Side-chain replacements in an antibody Fv against a single-stranded DNA-binding protein

The surface covered by this antibody consisted mainly of β-strands and their connecting loops, where charged side chains lay among exposed aliphatic and aromatic ones. It belonged to the SSB domain of the single-stranded DNA-binding protein of Mesorhizobium japonicum. All structures and outcomes described here are unverified predictions from a structural model.

Target sequence: VNKVILVGNLGADPEIRRLNSGEPVVNIRIATSESWRDKNSGERKEKTEWHNVVIFNEGIAKVAEQYLKKGMKVYVEGQLQTRKWQDQTGADKYTTEVVLQRFRGEL

Starting Fv: VH: EVQLVQSGAEVKKPGSSVKVSCKASGGTYDIDVASWVRQAPGQGLEWMGAILIHYGMKNYAQKFQGRVTITADESTSTAYMELSSLRSEDTAVYYCAREILYKNYGIYWGQGTLVTVSS VL: NFMLTQPHSVSESPGKTVTISCTRSSGEKIGSYVQWYQQRPGSAPTTVIYEASKRASGVPDRFSGSIDSSSNSASLTISGLKTEDEADYYCQSFDGKLNEGVFGGGTKLTVL

Backbone model:
């Protein structure tokens, strides 16, 4: 099973591009945070993880452009995909993305 | 700069198939869309289809649906177009165009591949 | 189902300005995702303009692109026309309903 569920906040307004194939590509970044109290020190600790989400559906892309803003809390559901590519220097780069299946925003 | 190299010219008989390749120099790129465009002698450009190489998503022009298959080998940065059930009106130069949107932004064209269909 | 209509040919003298139109024939508005390609005889196309108005790398600033919403058209403008600009020019856009690219019929530019 390959399923990812994220509930978190948008790190920026969505980025929207249309490729030469005609496909819209929407990129969003979602921050998920956990916090706890350190038992030894009593200090509050926090850990934030950033997630890349990609959207290809034109209907969802339009909704994302019109309604999503930085800081909004969102629910996303999708599949995890890692792609390998090389930059101009020939160095290997890896990008892990959640390919969106379902979306719901909270205002 | 990104350079695209296509496979060589081919002469085919009616009813056969042809497979043309398009390799990008410099390896694998961020966001890479391969489009296939053909040009019959003395005619304009005709869009055939495209593939988002990293995602495997494909779109074909309705005219070619059922006869065209577009594939890619992500590890070699190579796109392929196969056209089946060839007819004389498929005689054309077949171009690949690649859209690469990160660090090497641009839309680049291959040199073209002449496919001649004759009996 | 829509077409992109270009004039079959245009001509103009060196040093002058020429504009090549690309008009969408149906329903939806022509958007900002319009490309312009140059093709010299016997050669592969090269990209001149992408996203309606952005010049491809290495393209002189005398080439410009624009959109006219009232006429539902895109335009390629070449100022300071040079003999080396003599070529065929194609516009391309996208049909969102069929998910396919659409080329204009091409315009032969002659520099007299």
């Amino acid at each position: 099973v390959n399923k990812v569920i994220l509930v978190g906040n948008l790190g920026a307004d969505p980025e929207i591009r249309r490729l030469n194939s005609g496909e819209p590509v929407v990129n969003i970044r979602i921050a998920t945070s956990e916090s706890w109290r350190d038992k030894n020190s009593g200090e509050r600790k926090e850990k934030t993880e950033w997630h890349n989400v990609v959207i290809f559906n034109e209907g969802i892309a339009k909704v994302a452009e019109q309604y999503l803003k930085k800081g909004m809390k969102v629910y996303v559901e999708g599949q995890l995909q890692t792609r390998k590519w090389q930059d101009q220097t020939g160095a290997d780069k890896y990008t892990t993305e959640v390919v969106l299946q379902r979306f719901r925003g909270e205002l | 700069e990104v350079q695209l190299v296509q496979s060589g010219a081919e002469v085919k008989k009616p009813g056969s198939s042809v497979k043309v390749s398009c390799k990008a120099s410099g390896g694998t790129y961020d966001i890479d869309v391969a489009s296939w465009v053909r040009q019959a002698p003395g005619q304009g450009l005709e869009w055939m289809g495209a593939i988002l190489i990293h995602y495997g998503m494909k779109n074909y022009a309705q005219k070619f649906q059922g006869r065209v298959t577009i594939t890619a080998d992500e590890s070699t940065s190579t796109a392929y177009m196969e056209l089946s059930s060839l007819r004389s009106e498929d005689t054309a130069v077949y171009y690949c165009a690649r859209e690469i949107l990160y660090k090497n932004y641009g839309i680049y064209w291959g040199q073209g591949t002449l496919v001649t269909v004759s009996s | 189902n829509f077409m992109l209509t270009q004039p079959h040919s245009v001509s103009e003298s060196p040093g002058k300005t020429v504009t090549i139109s690309c008009t969408r024939s149906s329903g939806e508005k022509i958007g900002s995702y319009v490309q312009w390609y140059q093709q010299r005889p016997g050669s592969a196309p090269t990209t001149v303009i992408y996203e309606a108005s952005k010049r491809a790398s290495g393209v002189p600033d005398r080439f410009s692109g624009s959109i006219d919403s009232s006429s539902n058209s895109a335009s390629l403008t070449i100022s300071g026309l040079k003999t080396e600009d003599e070529a065929d020019y194609y516009c391309q856009s996208f049909d969102g309903k069929l998910n396919e690219g659409v080329f204009g019929g091409g315009t032969k530019l002659t520099v007299l």

Numbering is sequential along each chain and follows no antibody scheme. Antibody residues are marked VH or VL, and unmarked residues belong to the target. Each variant was built on and compared with the best design so far, called the reference.

1. VH Gly27Asn replaced a CDR-H1 glycine that grazed Gln86. The predicted effect on binding was unfavorable. The asparagine found no steady partner, and neighboring VH Thr28 lost its backbone-to-backbone hydrogen bond with Gln86. Glycine may have allowed a loop shape that asparagine adopted less easily.

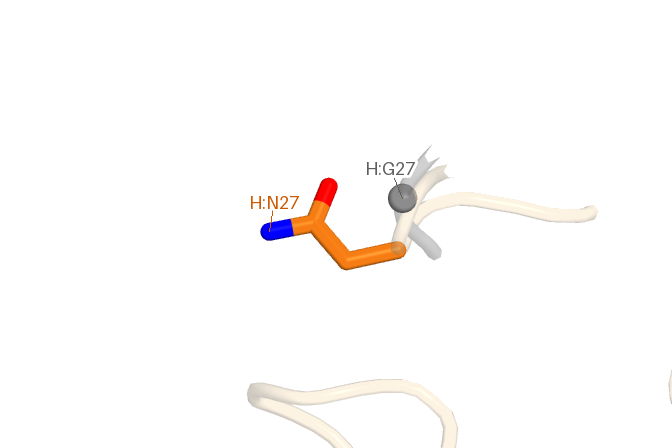
VH Gly27Asn is shown with the old residue gray and the new one orange, and no target residue (blue in other close-ups) is near enough to draw. The close-ups each come from a single predicted structure, whose polar contacts are dashed; the discussion ignores those that don't recur across predictions.

2. VH Tyr55Arg/Met57Lys/Glu99Trp was combined with VL Tyr33Gln. VH Tyr55 had lain against Phe56 and Gln81 and hydrogen-bonded to Arg83 and Glu97. VH Met57 had touched Phe56, VH Glu99 Leu19 and Asn20, and VL Tyr33 Arg18. The replacements made predicted binding much weaker, and the antibody could not be placed reliably. Two positive charges beside Phe56 were a plausible cause, although no replacement was isolated.

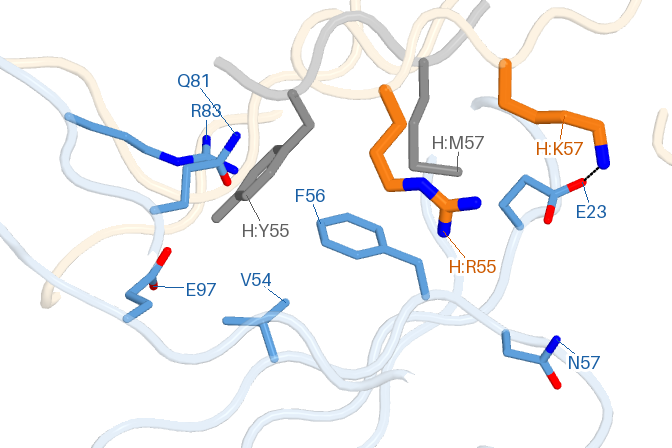
VH Tyr55Arg/Met57Lys is shown with target residues including Phe56, Gln81, Arg83 and Glu97.

3. VH Gly26Tyr/Tyr55Gln with VL Tyr33Asp altered a glycine at the edge of Gln86 and the tyrosines facing Phe56 and Arg18. The modelled interaction suffered. No dependable pose emerged to explain why, though this variant, like the previous one, lacked the VH Tyr55 ring.

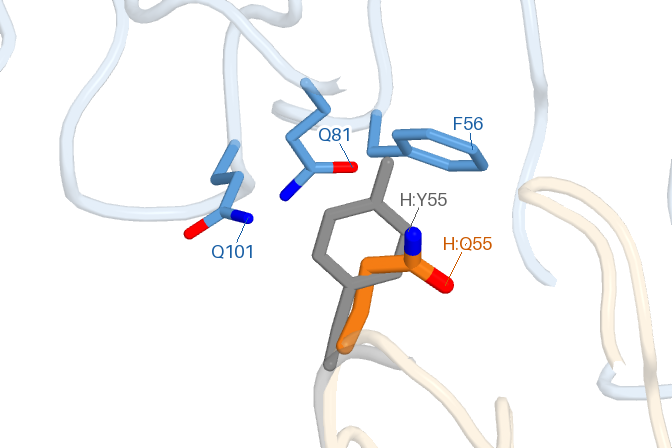
VH Tyr55Gln is shown with target Phe56, Gln81 and Gln101, the old binder overlaid on the new pose.

4. VH Tyr29Pro removed a ring that only brushed Trp85 and Gln86. The variant was predicted to bind about as well as the reference and was not kept. Proline still skimmed Trp85, suggesting that the ring had contributed little.

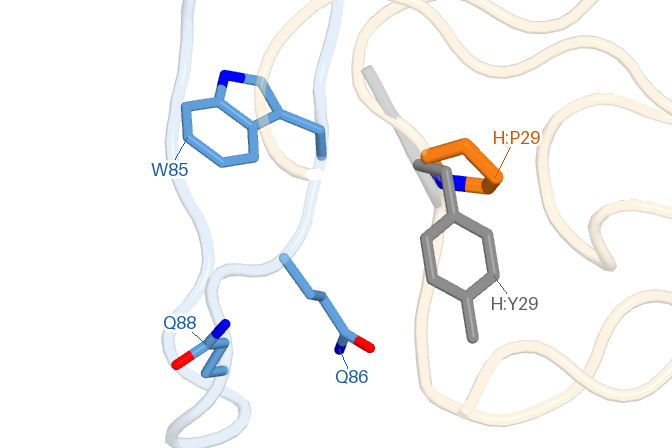
VH Tyr29Pro is shown with target Trp85, Gln86 and Gln88.

5. VL Tyr33Asp, now alone, replaced the CDR-L1 tyrosine resting against Arg18. It slightly stabilized the computed complex and entered the reference. Aspartate kept the contact and added a salt bridge to Arg18, while VH Met57 and VH Asn59 reached Arg102. Charge pairing probably helped, and the loss in variant 3 therefore seemed to stem from its VH replacements.

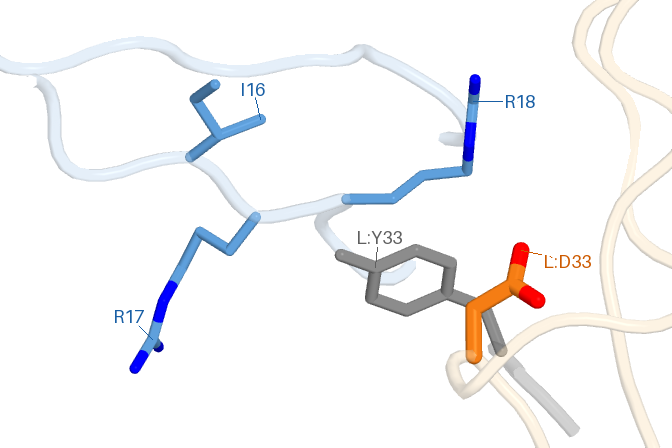
VL Tyr33Asp is shown with target Ile16, Arg17 and Arg18.

6. VH Thr28Phe/Ile31Gln/Ser35Asn/Lys58Trp spanned CDR-H1 and CDR-H2. VH Thr28 had engaged Trp85 and Gln86, and VH Ser35 had hydrogen-bonded to the Asn20 backbone. The isoleucine and lysine had grazed Arg17 and Arg102, respectively. Relative to the reference, the predicted association weakened greatly. The pose was uncertain, so crowding by the larger side chains remained a conjecture.

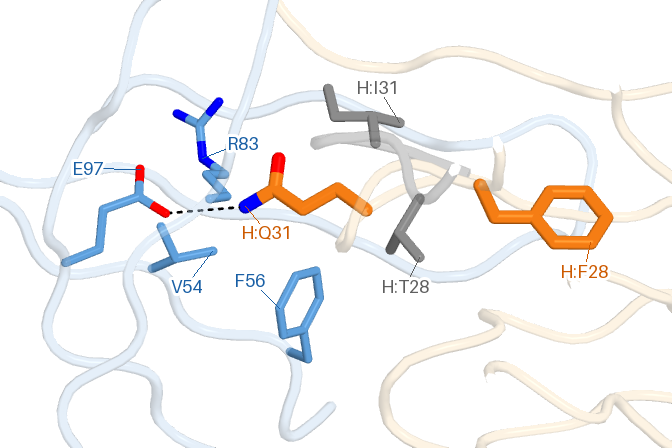
VH Thr28Phe/Ile31Gln is shown with target Val54, Phe56, Arg83 and Glu97, the old binder overlaid on the new pose.

7. VL Phe94Trp enlarged a CDR-L3 ring lying against Arg18, Asn20 and Gly22. The expected effect on binding was negligible, and the reference stood. Tryptophan also reached Ser21, but VH Thr28 lost its contact with Trp85. Extra bulk at this loop apparently offered no net advantage.

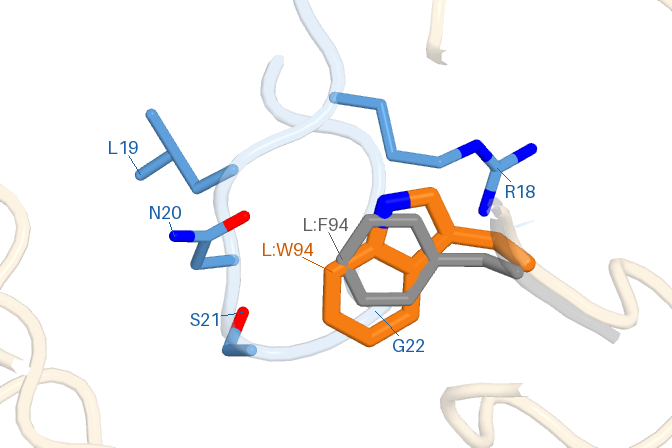
VL Phe94Trp is shown with target residues Arg18 through Gly22.

8. VH Leu101Val was combined with VL Gly96Thr/Asn99Tyr. The leucine had no steady contact in the reference, and both VL residues had only fringe contacts, including Arg18 and Glu58. The replacements made predicted binding stronger, and all were carried forward. VL Thr96 rested on Arg18, while VL Tyr99 lay against Glu23 and Arg102 and hydrogen-bonded to Glu58. VH Val101 found no steady partner, so the longer reach of CDR-L3 was the likely, though unisolated, cause.

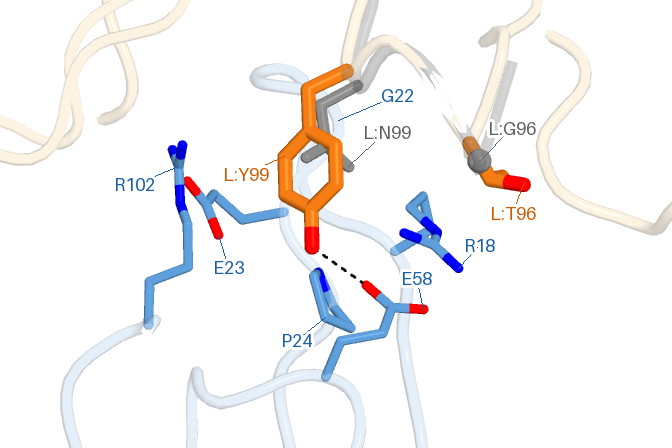
VL Gly96Thr/Asn99Tyr is shown with target residues including Arg18, Glu23, Glu58 and Arg102.

9. VH Leu52Ile/Tyr102Phe/Tyr105Pro changed a leucine set among Leu19, Ser21, Glu23 and Phe56, a tyrosine against Gln88, and another grazing Arg17. The modelled interaction was essentially unaffected, and the variant was set aside. Isoleucine kept the leucine's partners, and VH Phe102 moved onto Glu15, Arg17, Val25 and Asn27. VH Thr28 lost Trp85 and Gln86, so gains and losses may have cancelled.

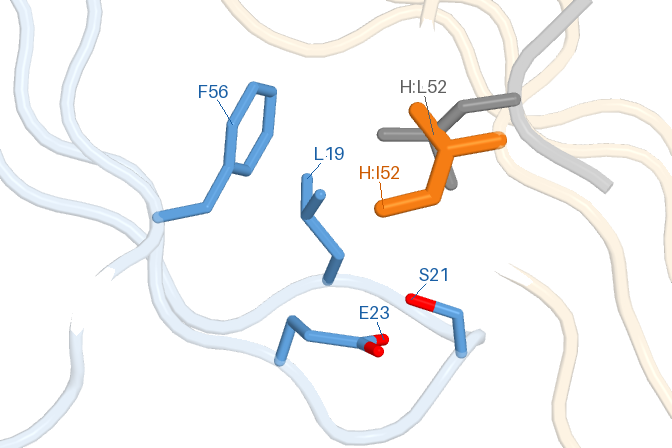
VH Leu52Ile is shown with target Leu19, Ser21, Glu23 and Phe56.

10. VH Tyr29Pro recurred on the current reference, where the tyrosine lightly touched Trp85. The variant was predicted to bind about equally well and was not retained. Proline lay against Trp85 and its backbone hydrogen-bonded to Arg83, while a backbone bond to Gln86 passed from VH Thr28 to VH Gly27. CDR-H1 seemed to have several comparable ways of meeting this strand.

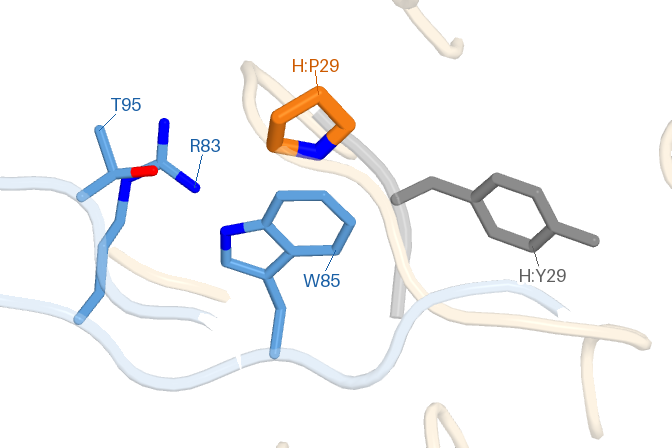
VH Tyr29Pro is shown with target Arg83, Trp85 and Thr95, the old binder overlaid on the new pose.

11. VH His54Asn replaced a CDR-H2 histidine that leaned on Arg83 and made a backbone hydrogen bond to Gln81. It destabilized the computed complex. Asparagine kept the bond but lost the Arg83 contact, and VH Asn59 released Arg102. The flat imidazole ring may have fitted this site better than a small amide.

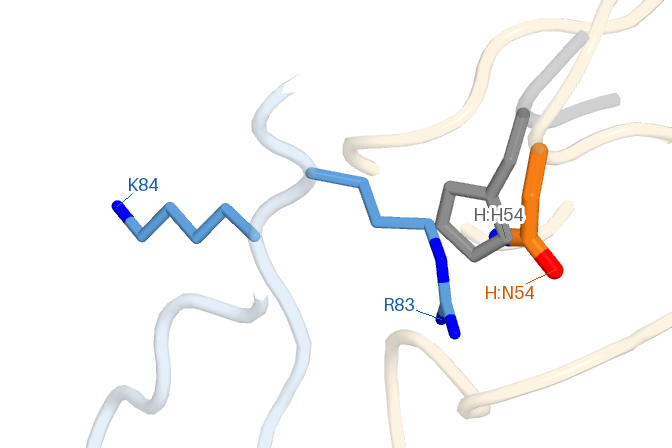
VH His54Asn is shown with target Arg83 and Lys84.

12. VH Ser35Tyr/Leu52Thr/Tyr55Arg was combined with VL Thr96Trp. The serine had bonded to the Asn20 backbone, the leucine and tyrosine had shared Phe56, and the threonine had touched Arg18. The predicted association was far weaker than that of the reference, and no trustworthy pose remained. Every variant lacking VH Tyr55 had thus fared poorly, though always with other replacements. Arginine there might have been repelled by Arg83.

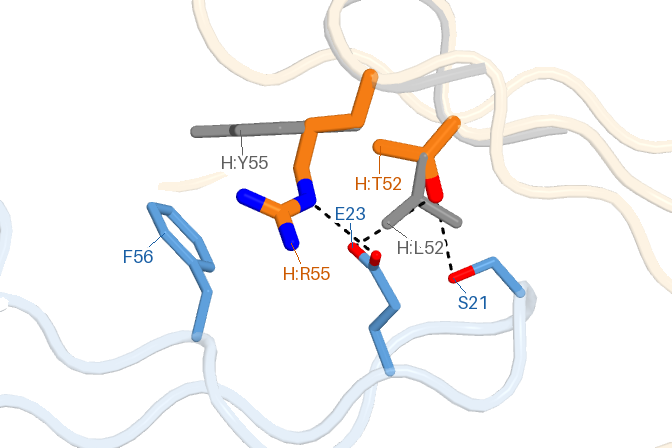
VH Leu52Thr/Tyr55Arg is shown with target Ser21, Glu23 and Phe56, the old binder overlaid on the new pose.

13. VH Asp32Glu/His54Asn/Tyr102Phe/Tyr105Ser changed an aspartate without steady contacts, the histidine on Arg83, and the tyrosines near Gln88 and Arg17. The computed effect on binding was unfavorable. VH Phe102 again settled around Arg17 and Val25, and VH Thr28 lost Trp85 and Gln86. VH Asn54 was suspect after variant 11, but here it did touch Arg83, so loss of that contact could not explain both results.

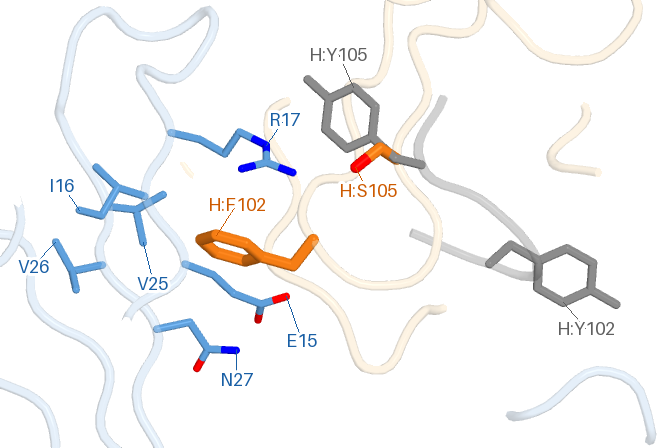
VH Tyr102Phe/Tyr105Ser is shown with target residues including Glu15, Arg17, Val25 and Asn27, the old binder overlaid on the new pose.

14. VH Met57Gln put an amide in place of a methionine resting on Phe56. Predicted binding was hardly different, and methionine stayed. Glutamine lay against Glu23 and Arg102 instead, apparently an even trade of a nonpolar neighbor for polar ones.

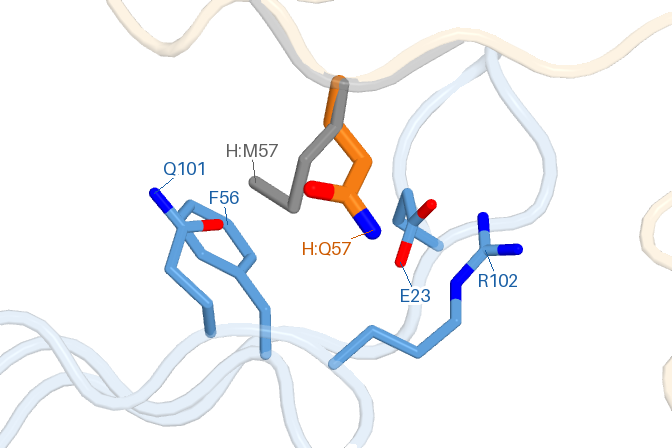
VH Met57Gln is shown with target Glu23, Phe56, Gln101 and Arg102.

15. VH Tyr102Phe was combined with VL Lys97Ser/Tyr99His. VH Tyr102 had touched Gln88, VL Lys97 had no steady partner, and VL Tyr99 had spanned Glu23, Glu58 and Arg102. The modelled interaction suffered. VH Phe102 took its place near Val25 and the serine stayed free, but VL His99 only hydrogen-bonded to the Gly22 backbone. Its shorter reach was a likely cause, consistent with variant 8.

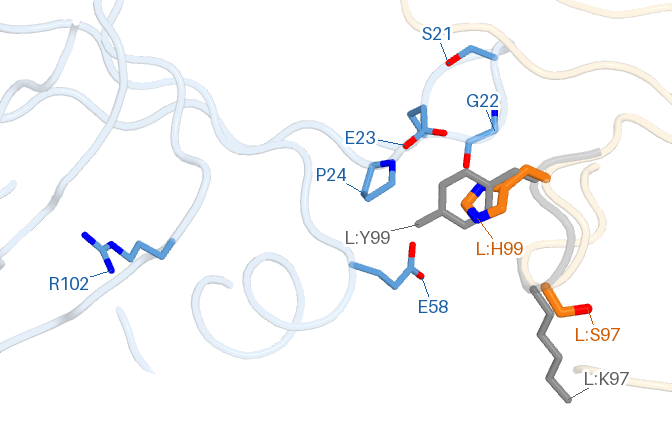
VL Lys97Ser/Tyr99His is shown with target residues including Gly22, Glu23, Glu58 and Arg102.

16. VH Asn59His replaced an amide hydrogen-bonded to Glu23, Arg102 and the Ser21 backbone. The variant was predicted to bind slightly worse than the reference. Histidine kept only the Glu23 bond, and VL Tyr99 lost Glu58 and Arg102. The compact amide, able to donate and accept hydrogen bonds, probably suited this polar junction better.

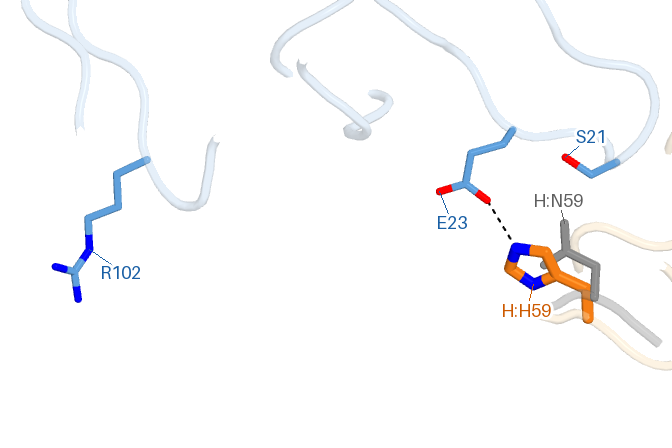
VH Asn59His is shown with target Ser21, Glu23 and Arg102.

17. VH Thr28Ser/Tyr102Phe/Tyr105Pro was combined with VL Phe94Gly. The threonine had held Trp85 and Gln86, the tyrosines lay near Gln88 and Arg17, and VL Phe94 had covered Asn20, Ser21 and Gly22. The replacements strengthened the predicted association, and the variant became the reference. VH Phe102 lay on Glu15, Arg17, Val25 and Asn27, VH Pro105 made no steady contact, and VH Ser28 and VL Gly94 merely grazed the former partners. VH Tyr29 now met Trp85, and framework VH Trp47 met Ser21. Removing the VL ring may have let the target loop settle between the domains, but no single replacement could be credited. The same CDR-H3 pair had brought no net gain in variant 9.

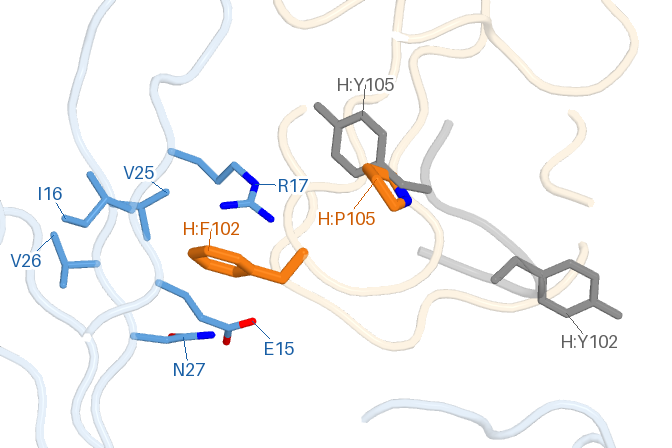
VH Tyr102Phe/Tyr105Pro is shown with target residues including Glu15, Arg17, Val25 and Asn27, the old binder overlaid on the new pose.

Variant 17 was the best design overall, carrying VH Thr28Ser/Leu101Val/Tyr102Phe/Tyr105Pro and VL Tyr33Asp/Phe94Gly/Gly96Thr/Asn99Tyr. It was predicted to bind far better than the starting Fv, with moderate confidence in the modelled interface.

Final Fv: VH: EVQLVQSGAEVKKPGSSVKVSCKASGGSYDIDVASWVRQAPGQGLEWMGAILIHYGMKNYAQKFQGRVTITADESTSTAYMELSSLRSEDTAVYYCAREIVFKNPGIYWGQGTLVTVSS VL: NFMLTQPHSVSESPGKTVTISCTRSSGEKIGSDVQWYQQRPGSAPTTVIYEASKRASGVPDRFSGSIDSSSNSASLTISGLKTEDEADYYCQSGDTKLYEGVFGGGTKLTVL

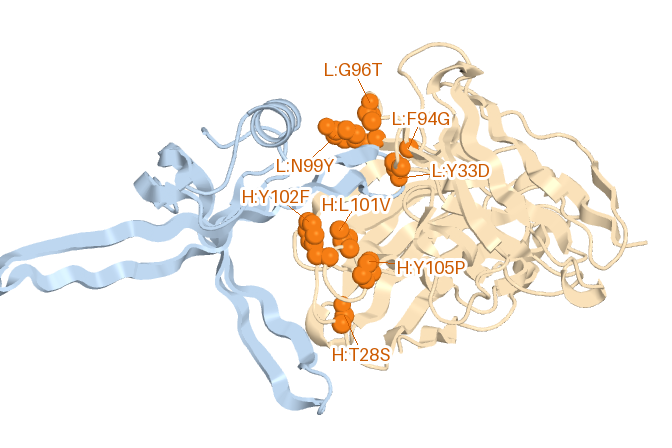
The final complex is shown with the target pale blue, the binder pale orange and the side chains that differ from the start as orange spheres.

The predictions favored a binder that surrounded the target's Arg18 to Glu23 segment while holding CDR-H2 against Phe56 and Arg83. In CDR-H2 this meant a branched aliphatic residue at VH 52, histidine at VH 54, tyrosine at VH 55 for both packing and hydrogen bonds, and asparagine at VH 59. An acidic residue at VL 33, facing Arg18, helped slightly. Favored only in combinations were threonine at VL 96, a tyrosine at VL 99 reaching Glu58 and Arg102, glycine at VL 94, and phenylalanine at VH 102 near Val25. Asn20 was held by hydrogen bonds from VH Glu99, VL Gln35, VL Tyr37 and VL Gln92.

Proline at VH 29 and glutamine at VH 57 were tolerated. The predictions disfavored asparagine at VH 27 or VH 54 and, mildly, histidine at VH 59. They also disfavored the combinations that removed VH Tyr55, shortened VL Tyr99 or enlarged VH Ser35.